# Shaping a nanobody against adenylate kinase

The target is adenylate kinase from Hyphomicrobiales: MRLVLLGAPGAGKGTQADAISKRYCVPHLSTGDILRAEVRSETKLGLAIRSTIDSGKLVPDDVIADVVAQRLLQGDAARGFILDGFPRSVPQARWLDGLLSDDRIDAVVELVVDEAVVLARVINRARLARENATDVRKDDDVETMRVRLEAYKVATLPLSAYYERQGLLHRIDGMMAVDRVTAEIFKAADATMRGRPVDAC

The starting binder is a nanobody: EVQLVESGGGLVQPGGSLRLSCAASGRTIEAFDTGWFRQAPGQEREFVALIQAGGGGTDYSDSAKGRFTISRDNAKNTVYLQMNSLKPEDTGVYFCAADNFYLEDEVYWGQGTQVTVSS

Here is the predicted structure of the unmutated complex.
């Protein structure tokens, strides 16, 4: 199973990625985790990335692409993966398609959210934290969430269209109960497997 | 860390234009999803426009579409908001925000610049 996971902030993307990873025996590959691991490994690529970040410069798209490519070559990803946070643009999606060639993406799952509901949840959690004399969590900052929801929309709109034209996109209501979201993801992903066996983990 | 400084605000008449600047230091602004948000007195901050890191994808609020243009100049490490056909309801403090999803850093905010549209 080769899957791209698109999920708005507050959609429970990490929980769903873990469930998918367990069901299909594939690694969950987040771009942030890949970059941090590459930097910690002190490979040539990791040292170049660290030098770029330390100098306060943009990590170029071709370097991000190289990091993803190196990670996909590892043995645990040979039978599939869940990509999270990449691609973030149509050019990156085209590059990914070229890299994978005959080992194409099987499905793209988009967890769709209601922005007003997500923001209301953040407001309520921040209020409860204050009433209980606990620190407001970073993820419970309403202003931070506003930025991230808009950034997600910018990235997702053209990307969703790109994958929808290929018949790969599955939009799933991310506001449902967690177990119902998981069931809908499995229903969509199982259909793309077309009866191919899923190995035991 | 990145520091953001907004400028270009002021008093303009309805129908006028302003160009806001968000100058970044410490980090390259191209690495961030960068947006403009505004706040009128007694109101919550509202989205105006956002430009995607690297790729240049953009989005606008319904009130900004067709009147405002967000852009980035990487050589100057600056994000701009060109505001045309300004209306009294555009009055408020305009904030620049930057978010880097790849590294899960915190969102960075500027201190804001005042825009006042009145006759």
């Amino acid at each position: 199973m080769r899957l791209v996971l698109l999920g708005a902030p507050g959609a429970g993307k990490g929980t769903q990625a873990d469930a998918i990873s367990k069901r299909y025996c594939v690694p969950h590959l987040s771009t942030g985790d890949i970059l941090r691991a590459e930097v910690r490994s002190e490979t040539k690529l990791g040292l170049a990335i660290r030098s770029t970040i330390d100098s306060g410069k943009l990590v170029p798209d071709d370097v991000i692409a190289d990091v993803v490519a190196q990670r996909l070559l590892q043995g645990d990803a040979a039978r599939g993966f869940i990509l999270d946070g990449f691609p973030r643009s149509v050019p990156q999606a085209r590059w990914l398609d070229g890299l994978l060639s005959d080992d194409r993406i099987d499905a793209v799952v988009e967890l769709v959210v209601d922005e007003a509901v997500v923001l209301a949840r953040v407001i309520n959690r921040a209020r409860l934290a204050r009433e209980n004399a606990t620190d407001v969590r970073k993820d419970d900052d309403v202003e931070t969430m506003r930025v991230r929801l808009e950034a997600y929309k910018v990235a997702t709109l053209p990307l969703s269209a790109y994958y929808e034209r290929q018949g790969l996109l599955h939009r799933i209501d991310g506001m449902m109960a967690v177990d119902r979201v998981t069931a809908e993801i499995f229903k969509a992903a199982d259909a793309t497997m077309r009866g191919r066996p899923v190995d035991a983990c | 860390e990145v520091q953001l400084v907004e400028s270009g605000g002021g008093l303009v008449q309805p129908g006028g234009s302003l160009r806001l600047s968000c100058a970044a230091s410490g980090r390259t602004i191209e690495a961030f999803d960068t947006g403009w948000f505004r706040q009128a007195p007694g109101q919550e901050r509202e989205f105006v426009a956002l430009i995607q890191a690297g790729g240049g994808g953009t989005d606008y609020s319904d009130s900004a579409k067709g009147r405002f243009t967000i852009s980035r100049d990487n050589a100057k490490n600056t994000v701009y908001l060109q505001m045309n056909s300004l209306k009294p309801e555009d009055t408020g403090v305009y904030f620049c925000a930057a978010d880097n999803f790849y590294l899960e850093d915190e969102v960075y905010w500027g201190q804001g610049t005042q825009v006042t549209v009145s006759s």

Residues are numbered sequentially along each chain, without an antibody numbering scheme. The binder's CDR1 lies along the target's G56–L58 loop, and CDR3 reaches toward target L35, I64 and R88. CDR2, the framework and the end of CDR3 cover a target helix running through E143–V154.

All structures and binding outcomes here are computer predictions, not measurements. Each round applies substitutions to the baseline, the best design so far, and is judged against it.

## CDR3 and CDR2 along the helix

Round 1 makes D99L/E106Y. Binder D99 forms a salt bridge with target R148, while E106 only grazes target K138 and R148. The pair is predicted to improve binding and enters the baseline. L99 rests against R148, and Y106 brushes K138. Arginine's long hydrocarbon stem may suit leucine, though either substitution could account for the gain.

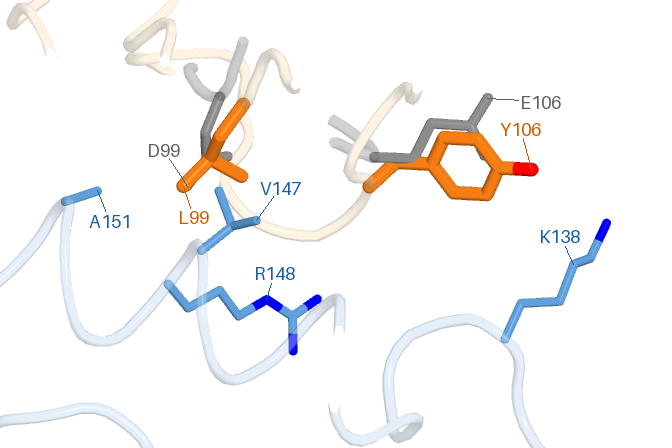
D99L/E106Y near target K138, V147, R148 and A151, with old side chains gray, new ones orange and target residues blue. Each close-up shows one of several predicted models, with close polar atoms joined by dashes; the text goes by what most predictions agree on, which may be fewer bonds.

Round 2 tries L50N/D105S. Binder L50 covers target E150, A151 and V154, and the backbone of D105 hydrogen-bonds to target R148. The variant scores far below the baseline, and no reliable binding pose emerges. Putting polar asparagine on a largely nonpolar patch is a plausible cause, but D105S may contribute.

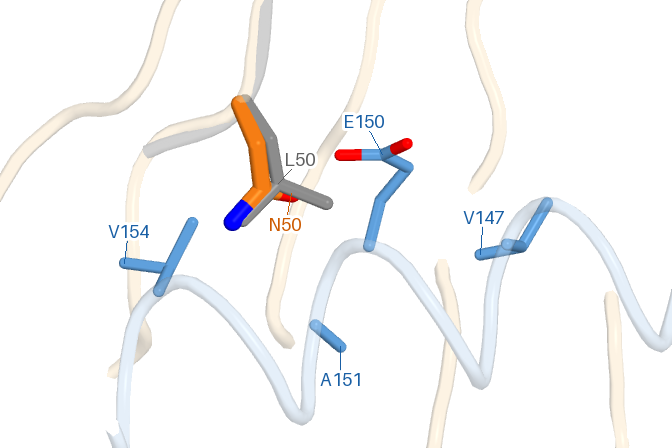
L50N, overlaid on the earlier pose, beside target E150, A151 and V154.

Round 3 tests Q52V, where the binder's glutamine leans on target V154. It is predicted to be very harmful. Valine still touches V154, but binder A31 loses target K57 and F37 loses target R146. These distant losses suggest a shifted fit, without explaining so large a drop.

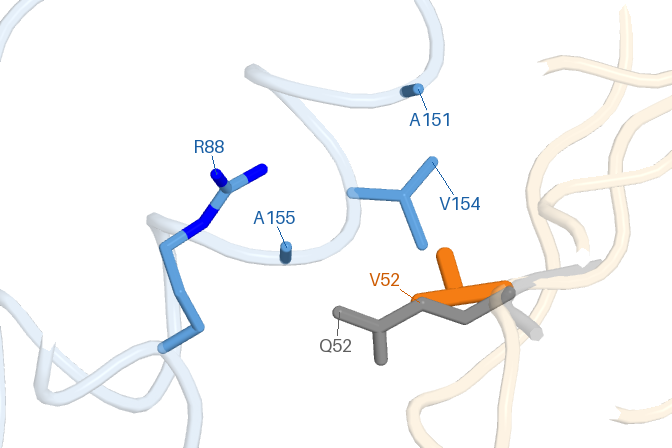
Q52V near target R88, A151 and V154.

## CDR1 and its neighbours at the target loop

Round 4 introduces E30F at a binder residue lying against target L58. It comes out behind in the prediction. Phenylalanine keeps that contact, while binder A31 loses target K57. The ring may disturb the loop without finding any new partner.

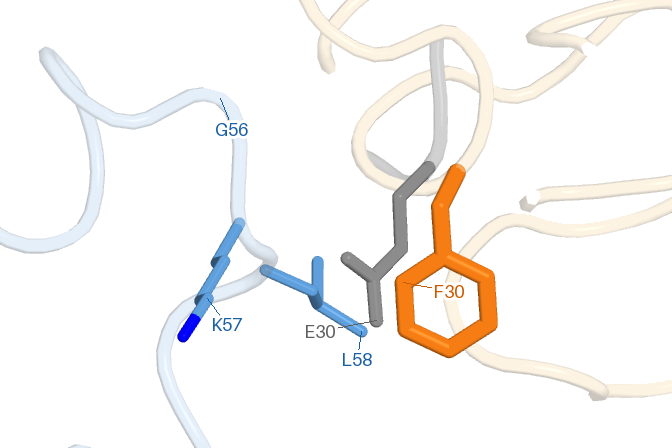
E30F beside target G56, K57 and L58.

Round 5 combines D33R/Y102D. Binder D33 pairs with target R88 and touches A151. Y102 here contacts target I53, L58 and V59, hydrogen-bonding to the V59 backbone. The combination is predicted to impair binding severely, and its placement is uncertain. Either change could be responsible: one sets a positive charge by R88, and the other puts an acid among hydrophobic residues.

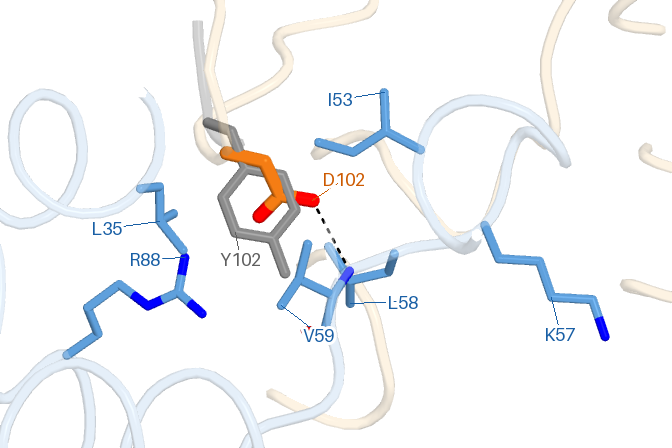
Y102D among target I53, L58, V59 and R88.

Round 6 makes A31V/G57R. Binder A31 shares a backbone hydrogen bond with target G56 and touches K57 and L58, while binder G57 skims target V154. The pair scores below the baseline. V31 keeps its neighbours but loses the hydrogen bond, R57 reaches target P158, and binder D59 loses a salt bridge to target K153. Branched valine may hinder the backbones' close approach, although its effect is not isolated.

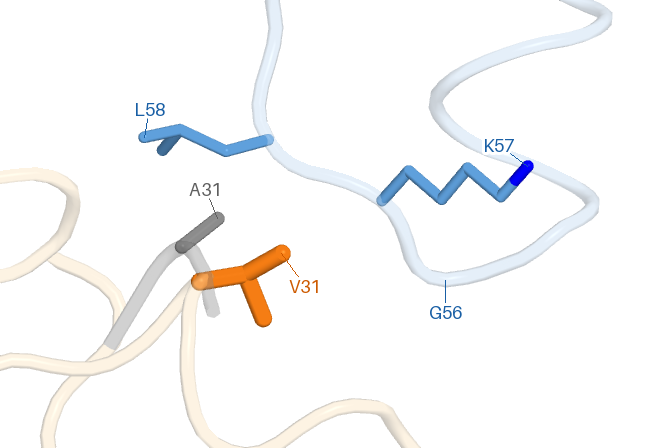
A31V beside target G56, K57 and L58.

Round 7 tries I29V/L99G. Binder I29 hardly reaches target G56, whereas L99 rests on target R148. The variant falls far behind in the prediction, with no dependable pose. Glycine removes the side chain that met R148 and may loosen CDR3, while valine may support CDR1 less well.

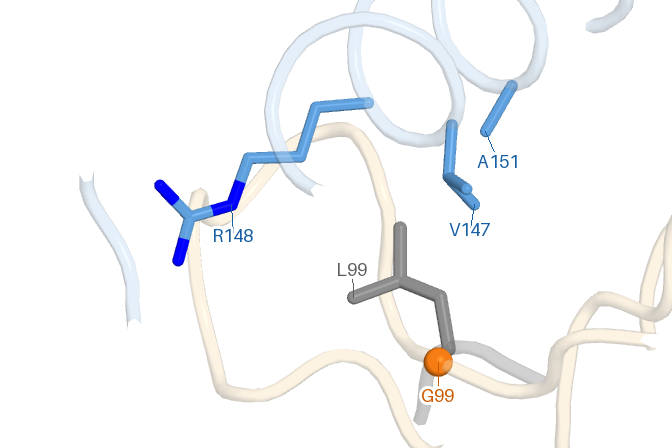
L99G, overlaid on the earlier pose, near target V147, R148 and A151.

Round 8 tests I29L/G55D. Binder I29 has only its faint contact with target G56, and binder G55 has no consistent partner. The pair is predicted to be very harmful, again leaving the pose unresolved. Interface contacts do not explain this, but these residues may set the shapes of the binder's own loops.

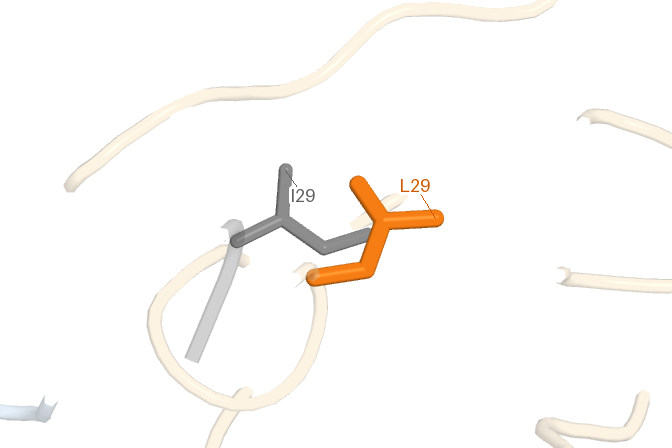
I29L, with no target residue close enough to draw.

Round 9 introduces T28S/D33N. Binder T28 has a backbone hydrogen bond to target S55, and D33 meets target R88 and A151. The pair comes out ahead in the prediction and is carried forward. S28 keeps the bond and adds contact with target G56. N33 retains A151 but gives up the salt bridge. Binder E104 now pairs with R88, and F101 gains target L58. A different acid may therefore serve R88, though neither substitution can be credited alone.

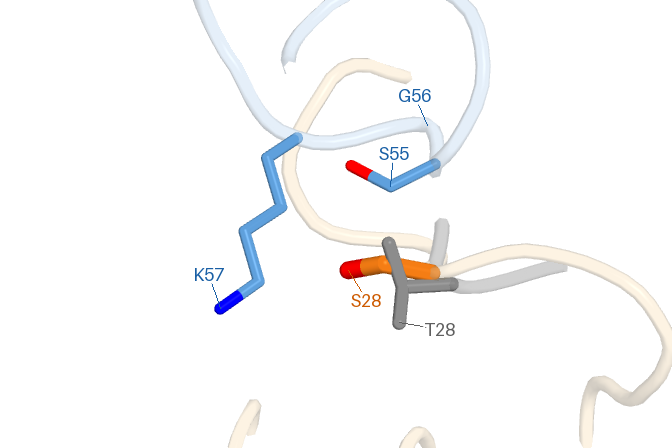
T28S beside target S55, G56 and K57.

## The rim of the site

Round 10 makes F32L/G57D. Binder F32 has no regular target contact, and G57 only brushes target V154. The result scores below the baseline. L32 finds no partner, and D57 grazes target V154 and P158. Binder S28 trades packing against target G56 for a backbone bond, E30 loses target L58, and Y102 loses target T31. An indirect change in loop shape seems plausible.

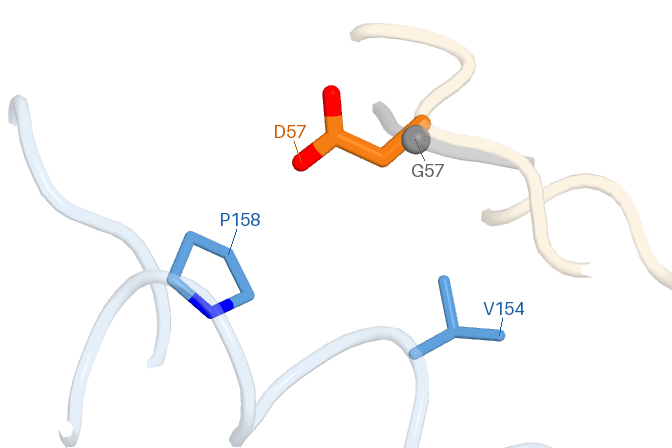
G57D near target V154 and P158.

Round 11 tries F101Y. The binder's ring lies against target L58 and R88, and its backbone hydrogen-bonds to R88. The substitution is predicted to be harmless but offers no clear gain, so F101 stays. Tyrosine preserves all these contacts, suggesting that the ring matters more than the hydroxyl.

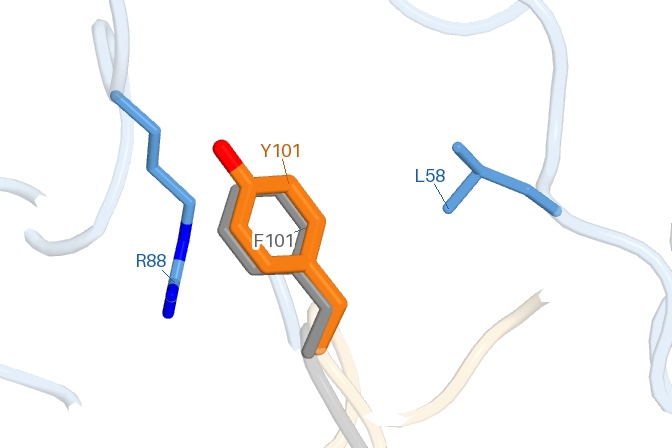
F101Y with target L58 and R88.

Round 12 combines R27K/G54Y. Binder R27 hydrogen-bonds to the backbone of target I53, and binder G54 lightly touches target L58. The pair is predicted to impair binding. K27 loses its bond. Y54 settles against L58 and bonds to the target V59 backbone, but binder A31 and F101 both lose L58. The tyrosine may simply displace existing contacts, and lysine lacks arginine's broad hydrogen-bonding head.

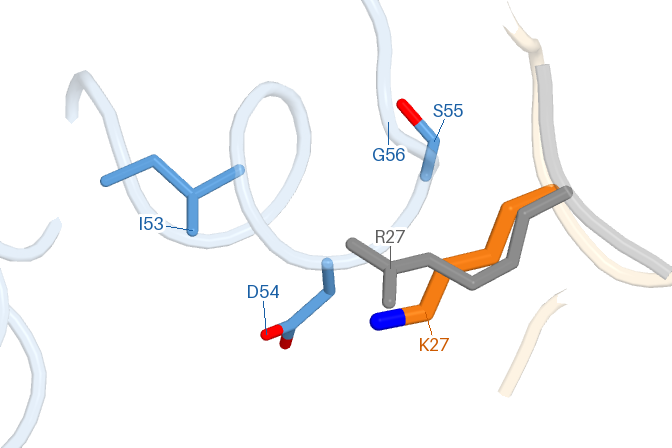
R27K near target I53, D54, S55 and G56.

## Around target R148 and R88

Round 13 tests D105Q, at a binder residue whose backbone hydrogen-bonds to target K138 and R148. It scores far below the baseline. Both bonds disappear, and glutamine merely grazes target T144. The short, acidic aspartate probably helps position this stretch of backbone beside two positive residues, which would also fit the outcome with serine in round 2.

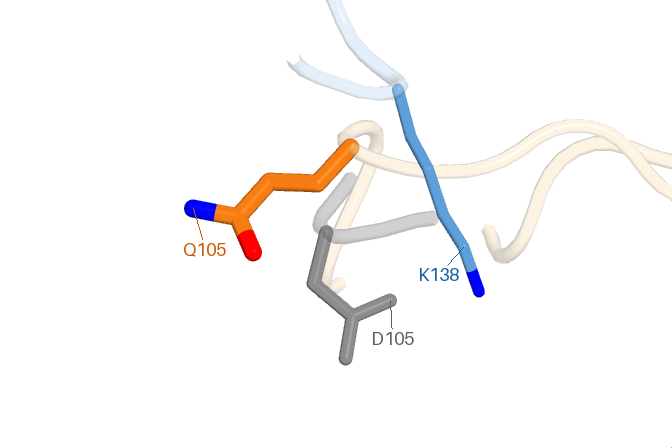
D105Q near target K138.

Round 14 makes N33R, where the binder's asparagine touches target A151. The variant lands far behind in the prediction. Arginine keeps A151 but brings its charge close to target R88. Binder Q52 loses target V154 and A155, and F101 loses target L58. Repulsion and bulk are likely causes, and could also have contributed in round 5.

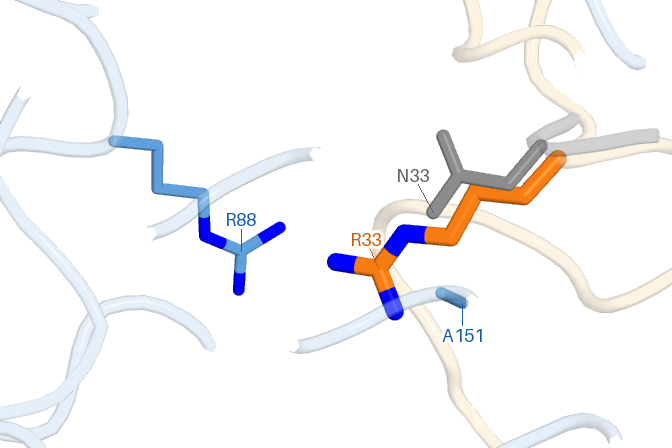
N33R with target R88 and A151.

Round 15 tries D59E/Y102F. Binder D59 touches target V154, near the like-charged E150. Y102 nestles among target T31, L35, L58, I64 and R88 and hydrogen-bonds to Q92. The pair is predicted to be very harmful. E59 keeps V154, but F102 loses T31, L58 and the Q92 bond, and several CDR1 contacts vanish. The hydroxyl may anchor the ring, though D59E cannot be excluded as the cause.

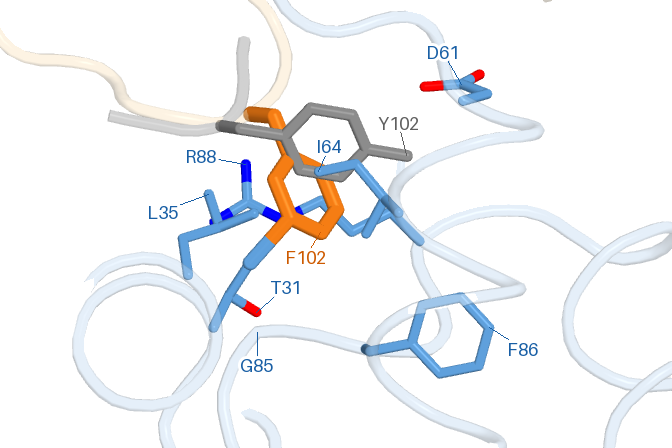
Y102F among target T31, L35, I64 and R88.

## The loop and helix contacts

Round 16 introduces A31G. The binder's alanine touches target K57 and L58 and shares a backbone hydrogen bond with G56. Glycine is predicted to be helpful and joins the baseline. It keeps the bond but sheds the other contacts. Binder S28 gains target K57 and F32 gains target G56, while E30 loses L58. Removing the methyl group may let the loops fit more closely, consistent with the outcome for valine in round 6.

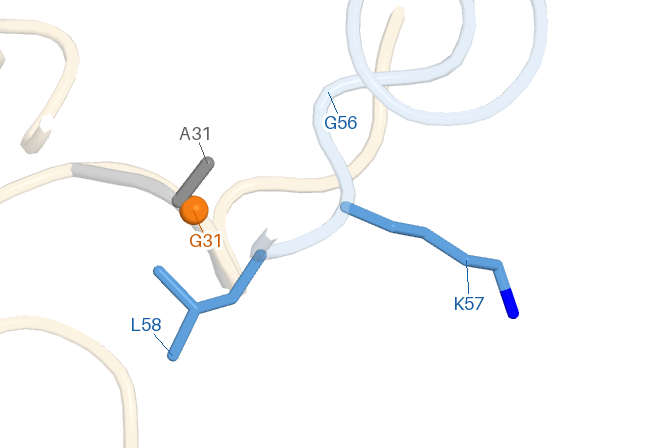
A31G beside target G56, K57 and L58.

Round 17 makes L50V/F101S. Binder L50 spans target E150, A151 and V154, and F101 lies against target L58 and R88. The variant scores far below the baseline. V50 reaches only V154. S101 hydrogen-bonds to R88 but loses the ring's packing, and binder E104 loses its salt bridge to R88. Both smaller side chains probably leave gaps.

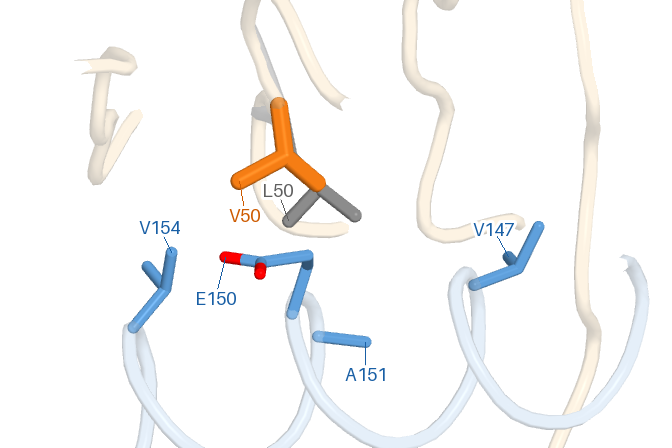
L50V near target E150, A151 and V154.

## The whole interface

The best design comes from round 16 and carries T28S/A31G/D33N/D99L/E106Y. It is predicted to bind far better than the start, with a confidently modelled interface.

Its sequence is: EVQLVESGGGLVQPGGSLRLSCAASGRSIEGFNTGWFRQAPGQEREFVALIQAGGGGTDYSDSAKGRFTISRDNAKNTVYLQMNSLKPEDTGVYFCAALNFYLEDYVYWGQGTQVTVSS

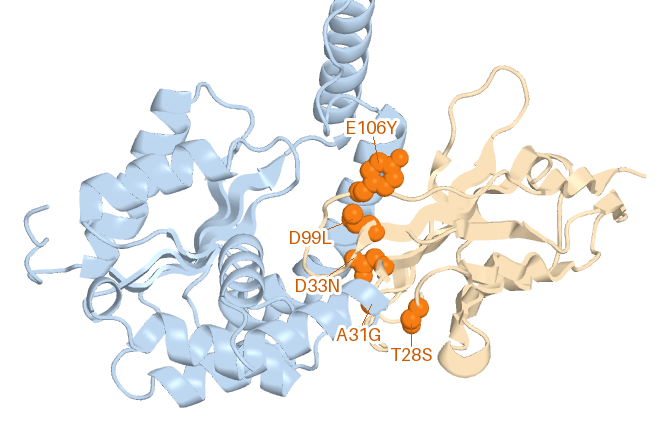
The final complex, with the target pale blue, the binder pale orange and side chains that differ from the start as orange spheres.

Along the target's S55–K57 stretch, the predictions favor a close backbone fit, with glycine at binder 31, serine at 28 and R27 bonding to the nearby target backbone. Around target R88, they favor an aromatic ring at binder 101, an acid at 104 and asparagine at 33. Binder Y102 offers a ring to target L35, L58 and I64 and a hydroxyl to Q92.

On the helix, they favor leucines at binder 50 and 99, along with Q52 and D105. Binder F37, V107 and W109 cover target V147, and E44 pairs with target R146, though these four positions go untested.

The clearest substitutions to avoid are arginine at binder 33, valine at 52, glutamine at 105 and, less severely, phenylalanine at 30. Paired substitutions also caution against shrinking binder 50, 99 or 101, or replacing Y102, I29 or the CDR2 glycines.